Designing a minibinder for a Verrucomicrobiae cyclic nucleotide-binding domain protein

The chemical problem at this site was how to cover a largely helical surface where hydrophobic side chains lay close to charged and polar ones. Burying the former can pay well, while burying the latter without a partner carries a cost. The target was a cyclic nucleotide-binding domain-containing protein from Verrucomicrobiae, possibly just one domain of it. All structures and effects here came from a prediction model, not from measurement, and real binding may differ.

Target: MNEAALIEVLRASSDFSSVSERSLGELVRSGTVREPAVGTEIVSQGEPSQQLWILLSGGLDILIGGEPINQVSRPGEVVGQISAVSMTPATATVRIASASTCLCIPHRALHQLFGAYPDLAEALLRSMAKYLGKR

Starting minibinder, 84 residues: MSKKKKLLEKLIKNIVKLIADNPGKTDSFLKLFKNFYEYMKAELDDDKKKIKKFSKEIKKDVKDLGKGDKEIKEKIFKILDELL

Here is the predicted structure of the unmutated complex.
């Protein structure tokens, strides 16, 4: 999948709709596209995530205490953002539920992007905050 | 709840600006944001232990960030006064 296709997937997401094409390009270039096997736990509850994960296609299970509590299947959806950014323990496990393609951004790269691309930083922090208003 | 959502947006914008102006303190500002997020989640859940815990963590973060930079401390305190 080339850079233009990756940017297209991200731009379709409501989380990235306000992020400039330049900033999305830098995000994509700092990451690696991965296809983890079904059943892989890409984020493990209680452990700091070393990477941010963005779903490009497929589906993920969200588990707490080993029990599935939610599913993520929307392209462009971000998982593990707070844990990957702050290196704090993840509050849930994220498991590959079906054949999936993900963009994977290391903690160190996120650090550099936050300093240089404020629109991207706002989008990622805002993505997390939207869940507070739904309760 | 609309008031708390507006204050969180204000915090996001201020933290991002502070990171852009002070890139060497990026980890500290993100830690402050994480602790503030957890505080708000704890209030929504009415979890008094976590409210107390993260209130303490926020105060520590502000103190640490404000060492040697009075302007940073004042900006953060102004936002937190509206929340706390």
């Amino acid at each position: 999948m080339n850079e233009a296709a990756l940017i297209e997937v991200l731009r379709a997401s409501s989380d990235f709709s306000s992020v400039s094409e330049r900033s999305l390009g830098e995000l994509v270039r700092s990451g690696t596209v991965r296809e983890p096997a079904v059943g892989t736990e890409i984020v493990s509850q209680g452990e700091p995530s070393q990477q941010l994960w963005i779903l490009l296609s497929g589906g993920l299970d969200i588990l707490i205490g080993g029990e599935p509590i939610n599913q993520v299947s929307r392209p462009g959806e971000v998982v593990g953002q707070i844990s990957a950014v702050s290196m704090t323990p993840a509050t849930a496990t994220v498991r590959i539920a079906s054949a999936s393609t993900c963009l994977c951004i290391p903690h160190r790269a996120l650090h550099q992007l936050f300093g240089a691309y404020p629109d991207l930083a706002e989008a990622l922090l805002r993505s997390m905050a939207k869940y507070l208003g739904k309760r | 709840m609309s008031k708390k959502k507006k204050l969180l947006e204000k915090l996001i914008k201020n933290i991002v600006k502070l990171i852009a102006d002070n890139p060497g303190k990026t980890d500290s500002f993100l830690k402050l944001f994480k602790n503030f997020y957890e505080y708000m989640k704890a209030e929504l859940d009415d979890d008094k232990k976590k409210i107390k815990k993260f209130s303490k963590e926020i105060k520590k973060d502000v103190k640490d960030l404000g060492k040697g930079d009075k302007e940073i401390k004042e900006k953060i305190f102004k936002i937190l006064d509206e929340l706390l």

The binder met the target mainly through its first two helices. Each step was made on the best design so far, called the reference, and compared with it. Mutations always refer to the binder.

Step 1. E9I made the design less likely to bind, by the model. The binder's Glu9, in helix 1, had both packed against the target's Arg126 and formed a salt bridge with it. Isoleucine kept the packing but had no charge to offer, which suggested that the ion pair mattered. The starting design remained the reference.

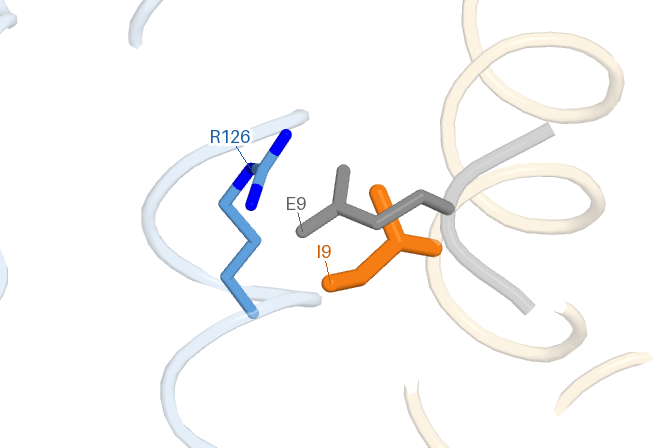
E9I beside the target's Arg126, with the old side chain in gray, the new one in orange and target residues in blue. These views use one predicted model apiece and draw its polar contacts as dashes; the description keeps to bonds found in a majority of the models.

Step 2. With E9D/T26I/E38Y, predicted binding became less likely. The shorter Asp9 still paired with the target's Arg126 but stopped packing on it. In helix 2, Ile26 added the target's Phe114 to threonine's contact with His111, and Tyr38 reached the target's Ile82, where glutamate had had no steady partner. However, the binder's Asp45 lost its salt bridge to Arg135. The blame could not be divided, and the set was dropped.

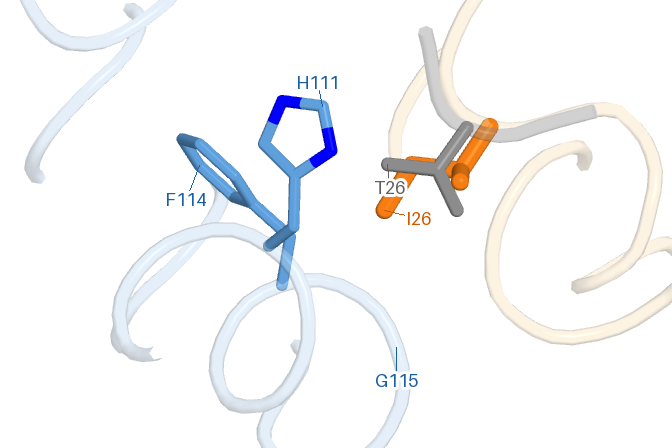
T26I with the target's His111, Phe114 and Gly115.

Step 3. The model rated T26I/D27K/L30Q far less likely to bind. All were in helix 2, around the target's His111. Ile26 still touched that ring, but Lys27 lost aspartate's hydrogen bond to it and found no steady replacement. Gln30 met His111 instead of leucine's hydrophobic partners, Val85 and Phe114. Helix 1 also gave up contacts with the target's Ala121, Arg126 and Ala129, despite some new packing elsewhere. The lost hydrogen bond was one possible cause, though it was not isolated.

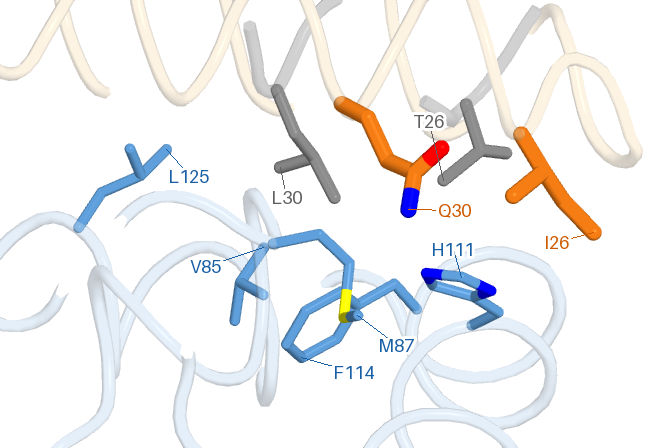
L30Q and T26I with the target's Val85, Met87, His111, Phe114 and Leu125.

Step 4. I12V/I15T/A20Y left the design much less likely to bind in the model, with no reliable placement on the target. In helix 1, Ile12 had rested on the target's Glu122, Leu125 and Arg126, while Ile15 had grazed Leu125 and Ala20 had grazed Gly115 and Pro118. Trimming the isoleucines may have weakened the hydrophobic face, or tyrosine may have been too bulky for alanine's place.

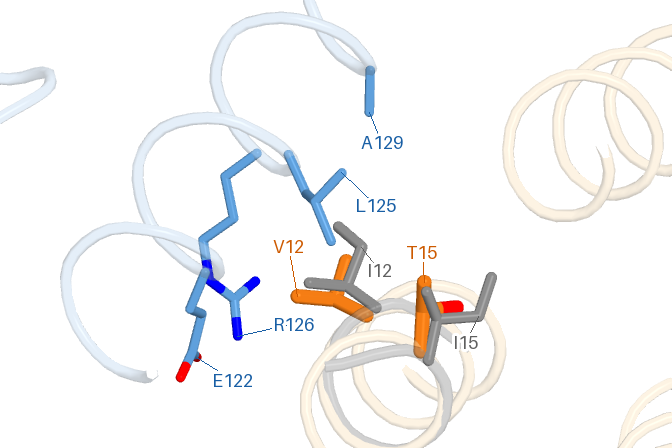
I12V and I15T with the target's Glu122, Leu125, Arg126 and Ala129.

Step 5. T26I on its own lowered the modelled likelihood of binding. Isoleucine lay against the target's His111 just as threonine had. Farther along helix 2, the binder's Tyr37 lost contact with Met128, and Asp45 lost its salt bridge to Arg135. The local contacts did not explain the result, although a small shift of the helix might have. The reference was unchanged.

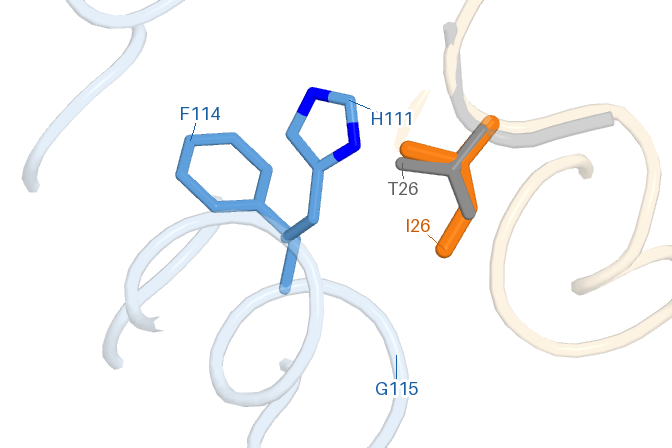
T26I with the target's His111, Phe114 and Gly115.

Step 6. After M40F, the design was about as likely to bind as before, by the model. Phenylalanine took over methionine's packing from helix 2 onto the target's Leu132, and the binder's Ile15 gained contact with Leu125. Against that, Glu9 stopped packing on Arg126 and sat near the like-charged Glu122, and the Asp45 salt bridge went. Gains and losses may have cancelled, and the mutation was not kept.

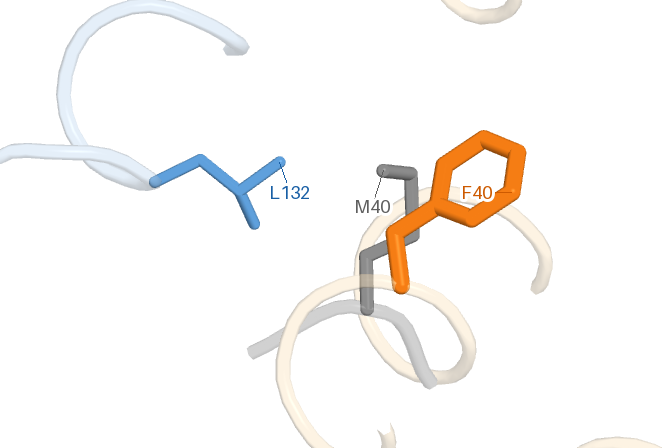
M40F next to the target's Leu132.

Step 7. D27N made no real difference to the predicted chance of binding. Asparagine is close to aspartate in shape, and it preserved both the hydrogen bond and the packing with the target's His111. The negative charge therefore seemed dispensable when a neutral group could do the same job. Asp27 stayed in the reference.

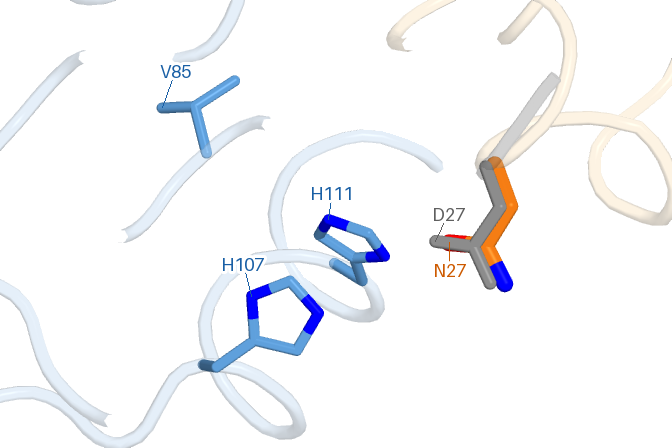
D27N with the target's Val85, His107 and His111.

Step 8. Binding became far less likely, by the model, with V16K, and the complex had no dependable pose. Val16 in helix 1 had nestled against the target's Pro118, Ala121 and Glu122. A lysine might look like a good partner for that glutamate, but a long, charged side chain probably could not fit a spot suited to a compact hydrophobic one.

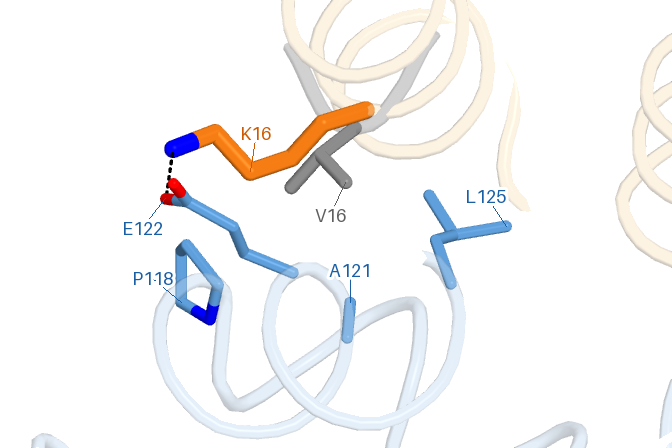
V16K with the target's Pro118, Ala121, Glu122 and Leu125.

Step 9. T26F/L30E/K34L came out less likely to bind in the prediction. Phe26 reached the target's Phe114 as well as His111. Glu30 kept leucine's contact with Val85 but traded Phe114 for a hydrogen bond to His111. Leu34 only brushed Ile82, Ser86 and Thr88, whereas lysine had packed on Thr88. The binder's Phe29 and Phe33 gained packing, but helix 1 lost the same contacts as in step 3, which may have outweighed the gains. None of these mutations was retained.

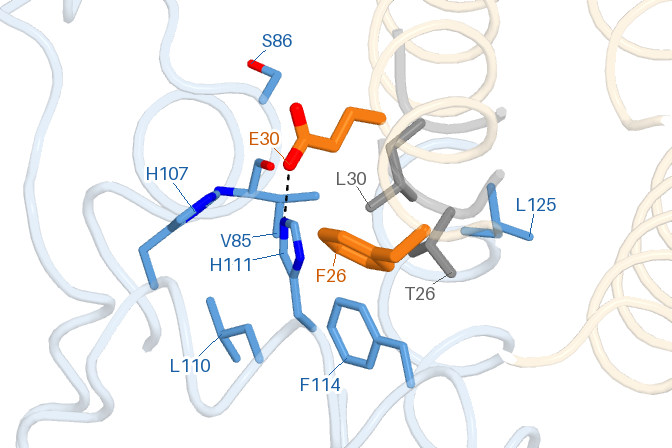
L30E and T26F with the target's Val85, Ser86, His107, Leu110, His111, Phe114 and Leu125.

Step 10. K13R/D27W/F33A sharply reduced the likelihood of binding, and the model could not place the binder with confidence. Lys13 had only skimmed the target's Glu122 and Arg126, but Asp27 had hydrogen-bonded to His111 and Phe33 had packed on Leu125 and Met128. Removing that ring from the middle of helix 2 plausibly left a hydrophobic gap, although the bulky tryptophan could also have been responsible.

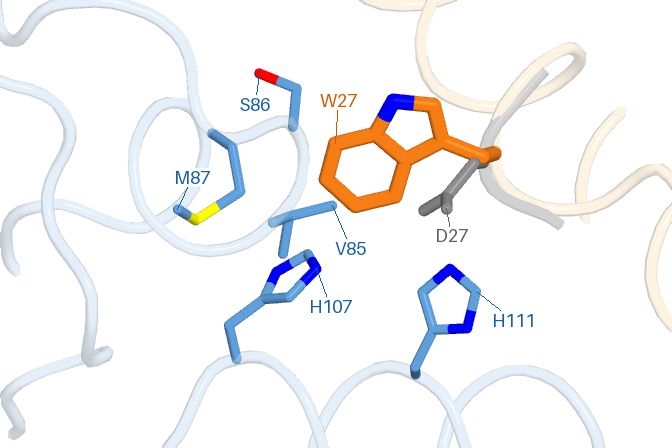
D27W, with the variant laid onto the earlier design's pose, beside the target's Val85, Ser86, Met87, His107 and His111.

Step 11. For K34R/Y37W/M40R, the model judged binding far less likely and settled on no trustworthy arrangement. These helix 2 positions had covered the target's Thr88 (Lys34), Met128 and Leu132 (Tyr37), and Leu132 again (Met40). Since phenylalanine had been tolerated at position 40, arginine's charge against a leucine was a reasonable suspect. Crowding by the other larger side chains could not be excluded.

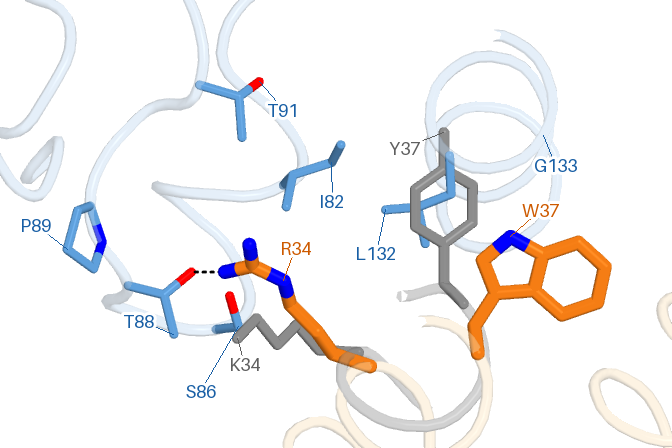
Y37W and K34R with the target's Ile82, Ser86, Thr88, Pro89, Thr91, Leu132 and Gly133.

Step 12. K13E was less likely to bind than the reference, according to the model. Lys13 in helix 1 had lightly touched the target's Glu122 and Arg126. Glutamate merely grazed Arg126 and formed no salt bridge, while the binder's Glu9 lost its packing on Arg126 and Tyr37 lost Met128. With both charges nearby on the target, the reversal may simply have introduced a different repulsion.

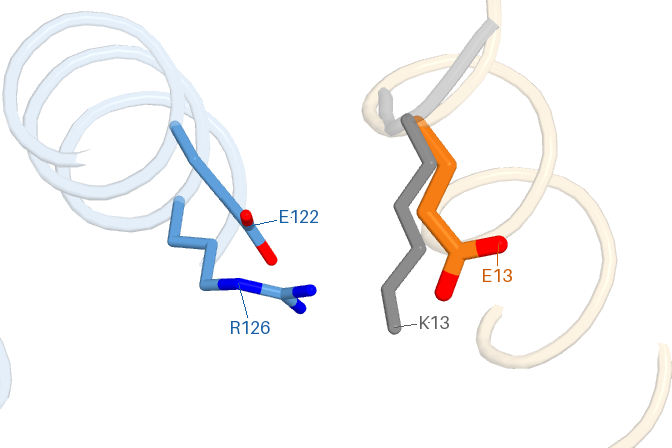
K13E with the target's Glu122 and Arg126.

Step 13. I19A made binding far less likely in the model's view, leaving the pose uncertain. Ile19, late in helix 1, had packed on the target's Phe114. Alanine's methyl group was probably too small to cover that ring, and it may also have left the binder's own helices less well packed. The starting design was still the reference.

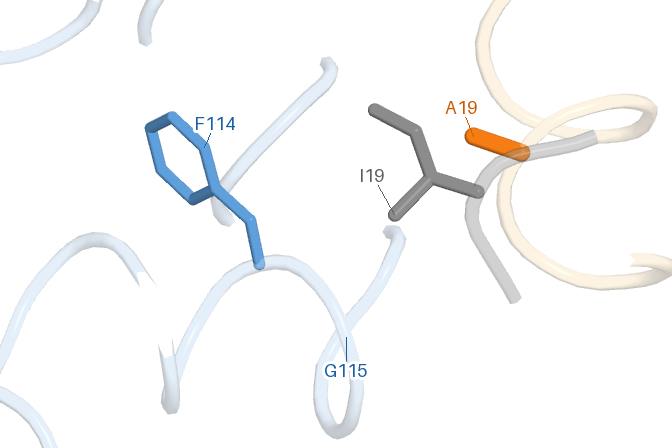
I19A with the target's Phe114 and Gly115.

Step 14. D21A/F29M/L30Q made the design more likely to bind, by the model, and became the reference. Position 21 in helix 1 had no steady target contact before or after. In helix 2, Met29 reached the target's Phe114, which Phe29 had not steadily done, while Gln30 left Val85 and Phe114 for His111. The pose shifted: the binder's Phe33 picked up Val85 and Phe114, and Ala20 settled on Pro118, as Leu8, Glu9 and Ile12 each lost some packing. L30Q had also been part of step 3, so its value may have depended on neighbors covering the surface that leucine vacated.

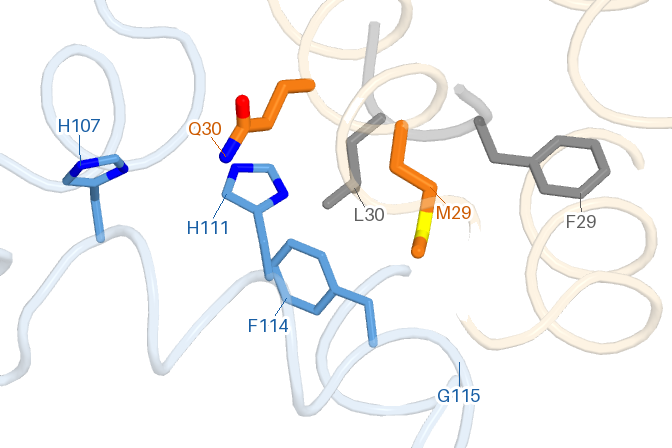
L30Q and F29M, with the old binder laid onto the new pose, beside the target's His107, His111, Phe114 and Gly115.

Step 15. With F33Y, the predicted likelihood of binding fell steeply. In the new reference, Phe33 sat among the target's Val85, His111, Phe114, Ala121, Leu125 and Met128. Tyrosine lost His111 and Ala121, and the binder's Leu44 came away from Leu132. The only addition was a hydroxyl, which probably found neither room nor a polar partner in this mostly hydrophobic pocket. Phe33 stayed.

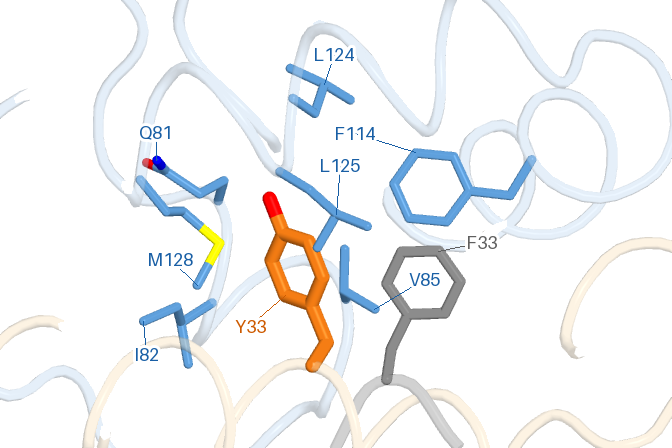
F33Y with the target's Gln81, Ile82, Val85, Phe114, Leu124, Leu125 and Met128.

Step 16. The model found E9D/T26I/M40L more likely to bind, so all three were carried forward. Asp9 preserved the salt bridge to the target's Arg126. Ile26 packed on His111 and Gln112, where threonine had by now only grazed His111. Leu40 added Met128 to methionine's contacts with Ala129 and Leu132. T26I had hurt in step 5 and had accompanied E9D in step 2, so either the shifted pose suited them or M40L made up for them.

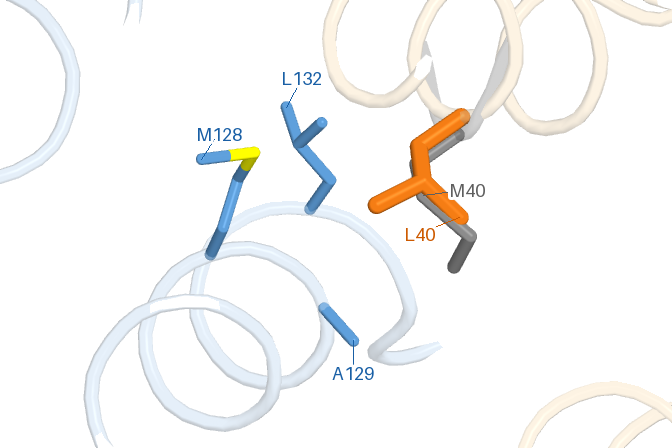
M40L with the target's Met128, Ala129 and Leu132.

Step 17. M29F/L40M/L44I left the modelled chance of binding essentially level. Phe29 touched the target's His111 as well as Phe114, and the binder's Lys41 gained packing on Leu132. Met40 kept only Ala129, losing Met128 and Leu132, and Ile44 held Leu132 but lost leucine's contact with Arg135. These hydrophobic swaps along helix 2 seemed to redistribute packing without a net benefit, and they were set aside.

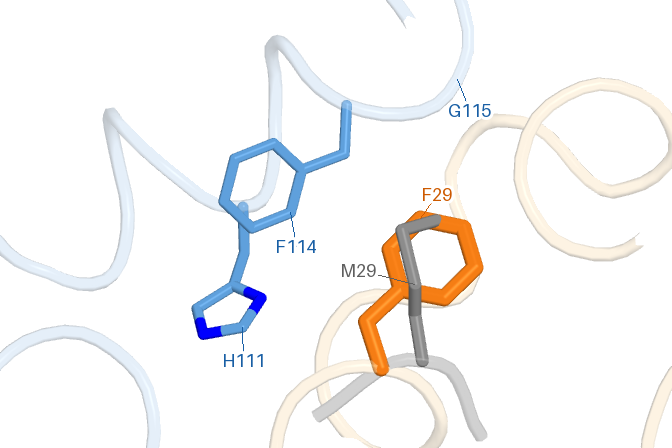
M29F with the target's His111, Phe114 and Gly115.

Step 18. I19V raised the likelihood of binding, by the model, and was kept. Unlike alanine in step 13, valine still packed on the target's Phe114. The binder's Val16 gained Ala121, Met29 gained His111, and Gln30 formed a hydrogen bond to His111, while Ile26 lost Gln112 and Phe33 lost Val85 and His111. Removing one carbon while keeping a branched side chain may have let the helices settle more comfortably.

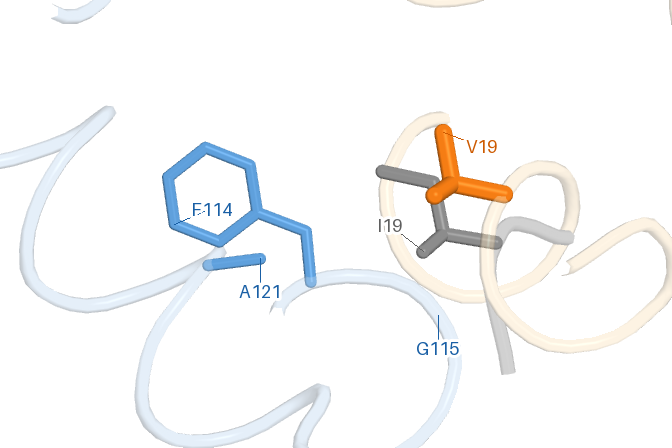
I19V with the target's Phe114, Gly115 and Ala121.

The best design overall carried E9D/I19V/D21A/T26I/F29M/L30Q/M40L. By the model, it was far more likely to bind than the start, and its interface was predicted with confidence.

Final sequence: MSKKKKLLDKLIKNIVKLVAANPGKIDSMQKLFKNFYEYLKAELDDDKKKIKKFSKEIKKDVKDLGKGDKEIKEKIFKILDELL

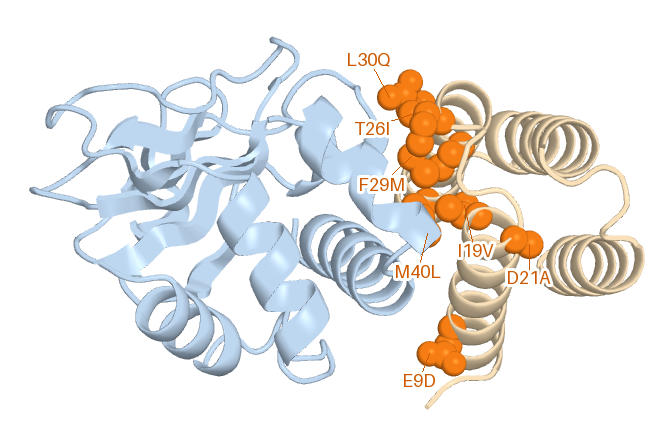
The whole final complex, with the target in pale blue, the binder in pale orange and side chains that differ from the start as orange spheres.

For this target, the predictions favored a closely fitted hydrophobic face running from its Phe114 through Leu125 and Met128 to Leu132. On the binder's helix 1, that meant Ile12 on Leu125, a compact Val16 against Pro118 and Ala121, and a branched side chain at position 19 on Phe114, with valine preferred. On helix 2, it meant phenylalanine at position 33, supported by Met29, Phe36, Tyr37, Leu40 and Leu44. Positions 29, 40 and 44 appeared to accept some hydrophobic exchanges.

Around that face, the favored design placed an acid at position 9 for the target's Arg126, Asp45 for Arg135, and Gln30 as a hydrogen-bonding partner for His111. The predictions argued against removing the acid at 9, reversing the charge at 13, putting lysine at 16, shrinking 19 to alanine or adding a hydroxyl at 33. Ile26 and Gln30 appeared in both better and worse designs, so they are best judged together with their neighbors and the pose.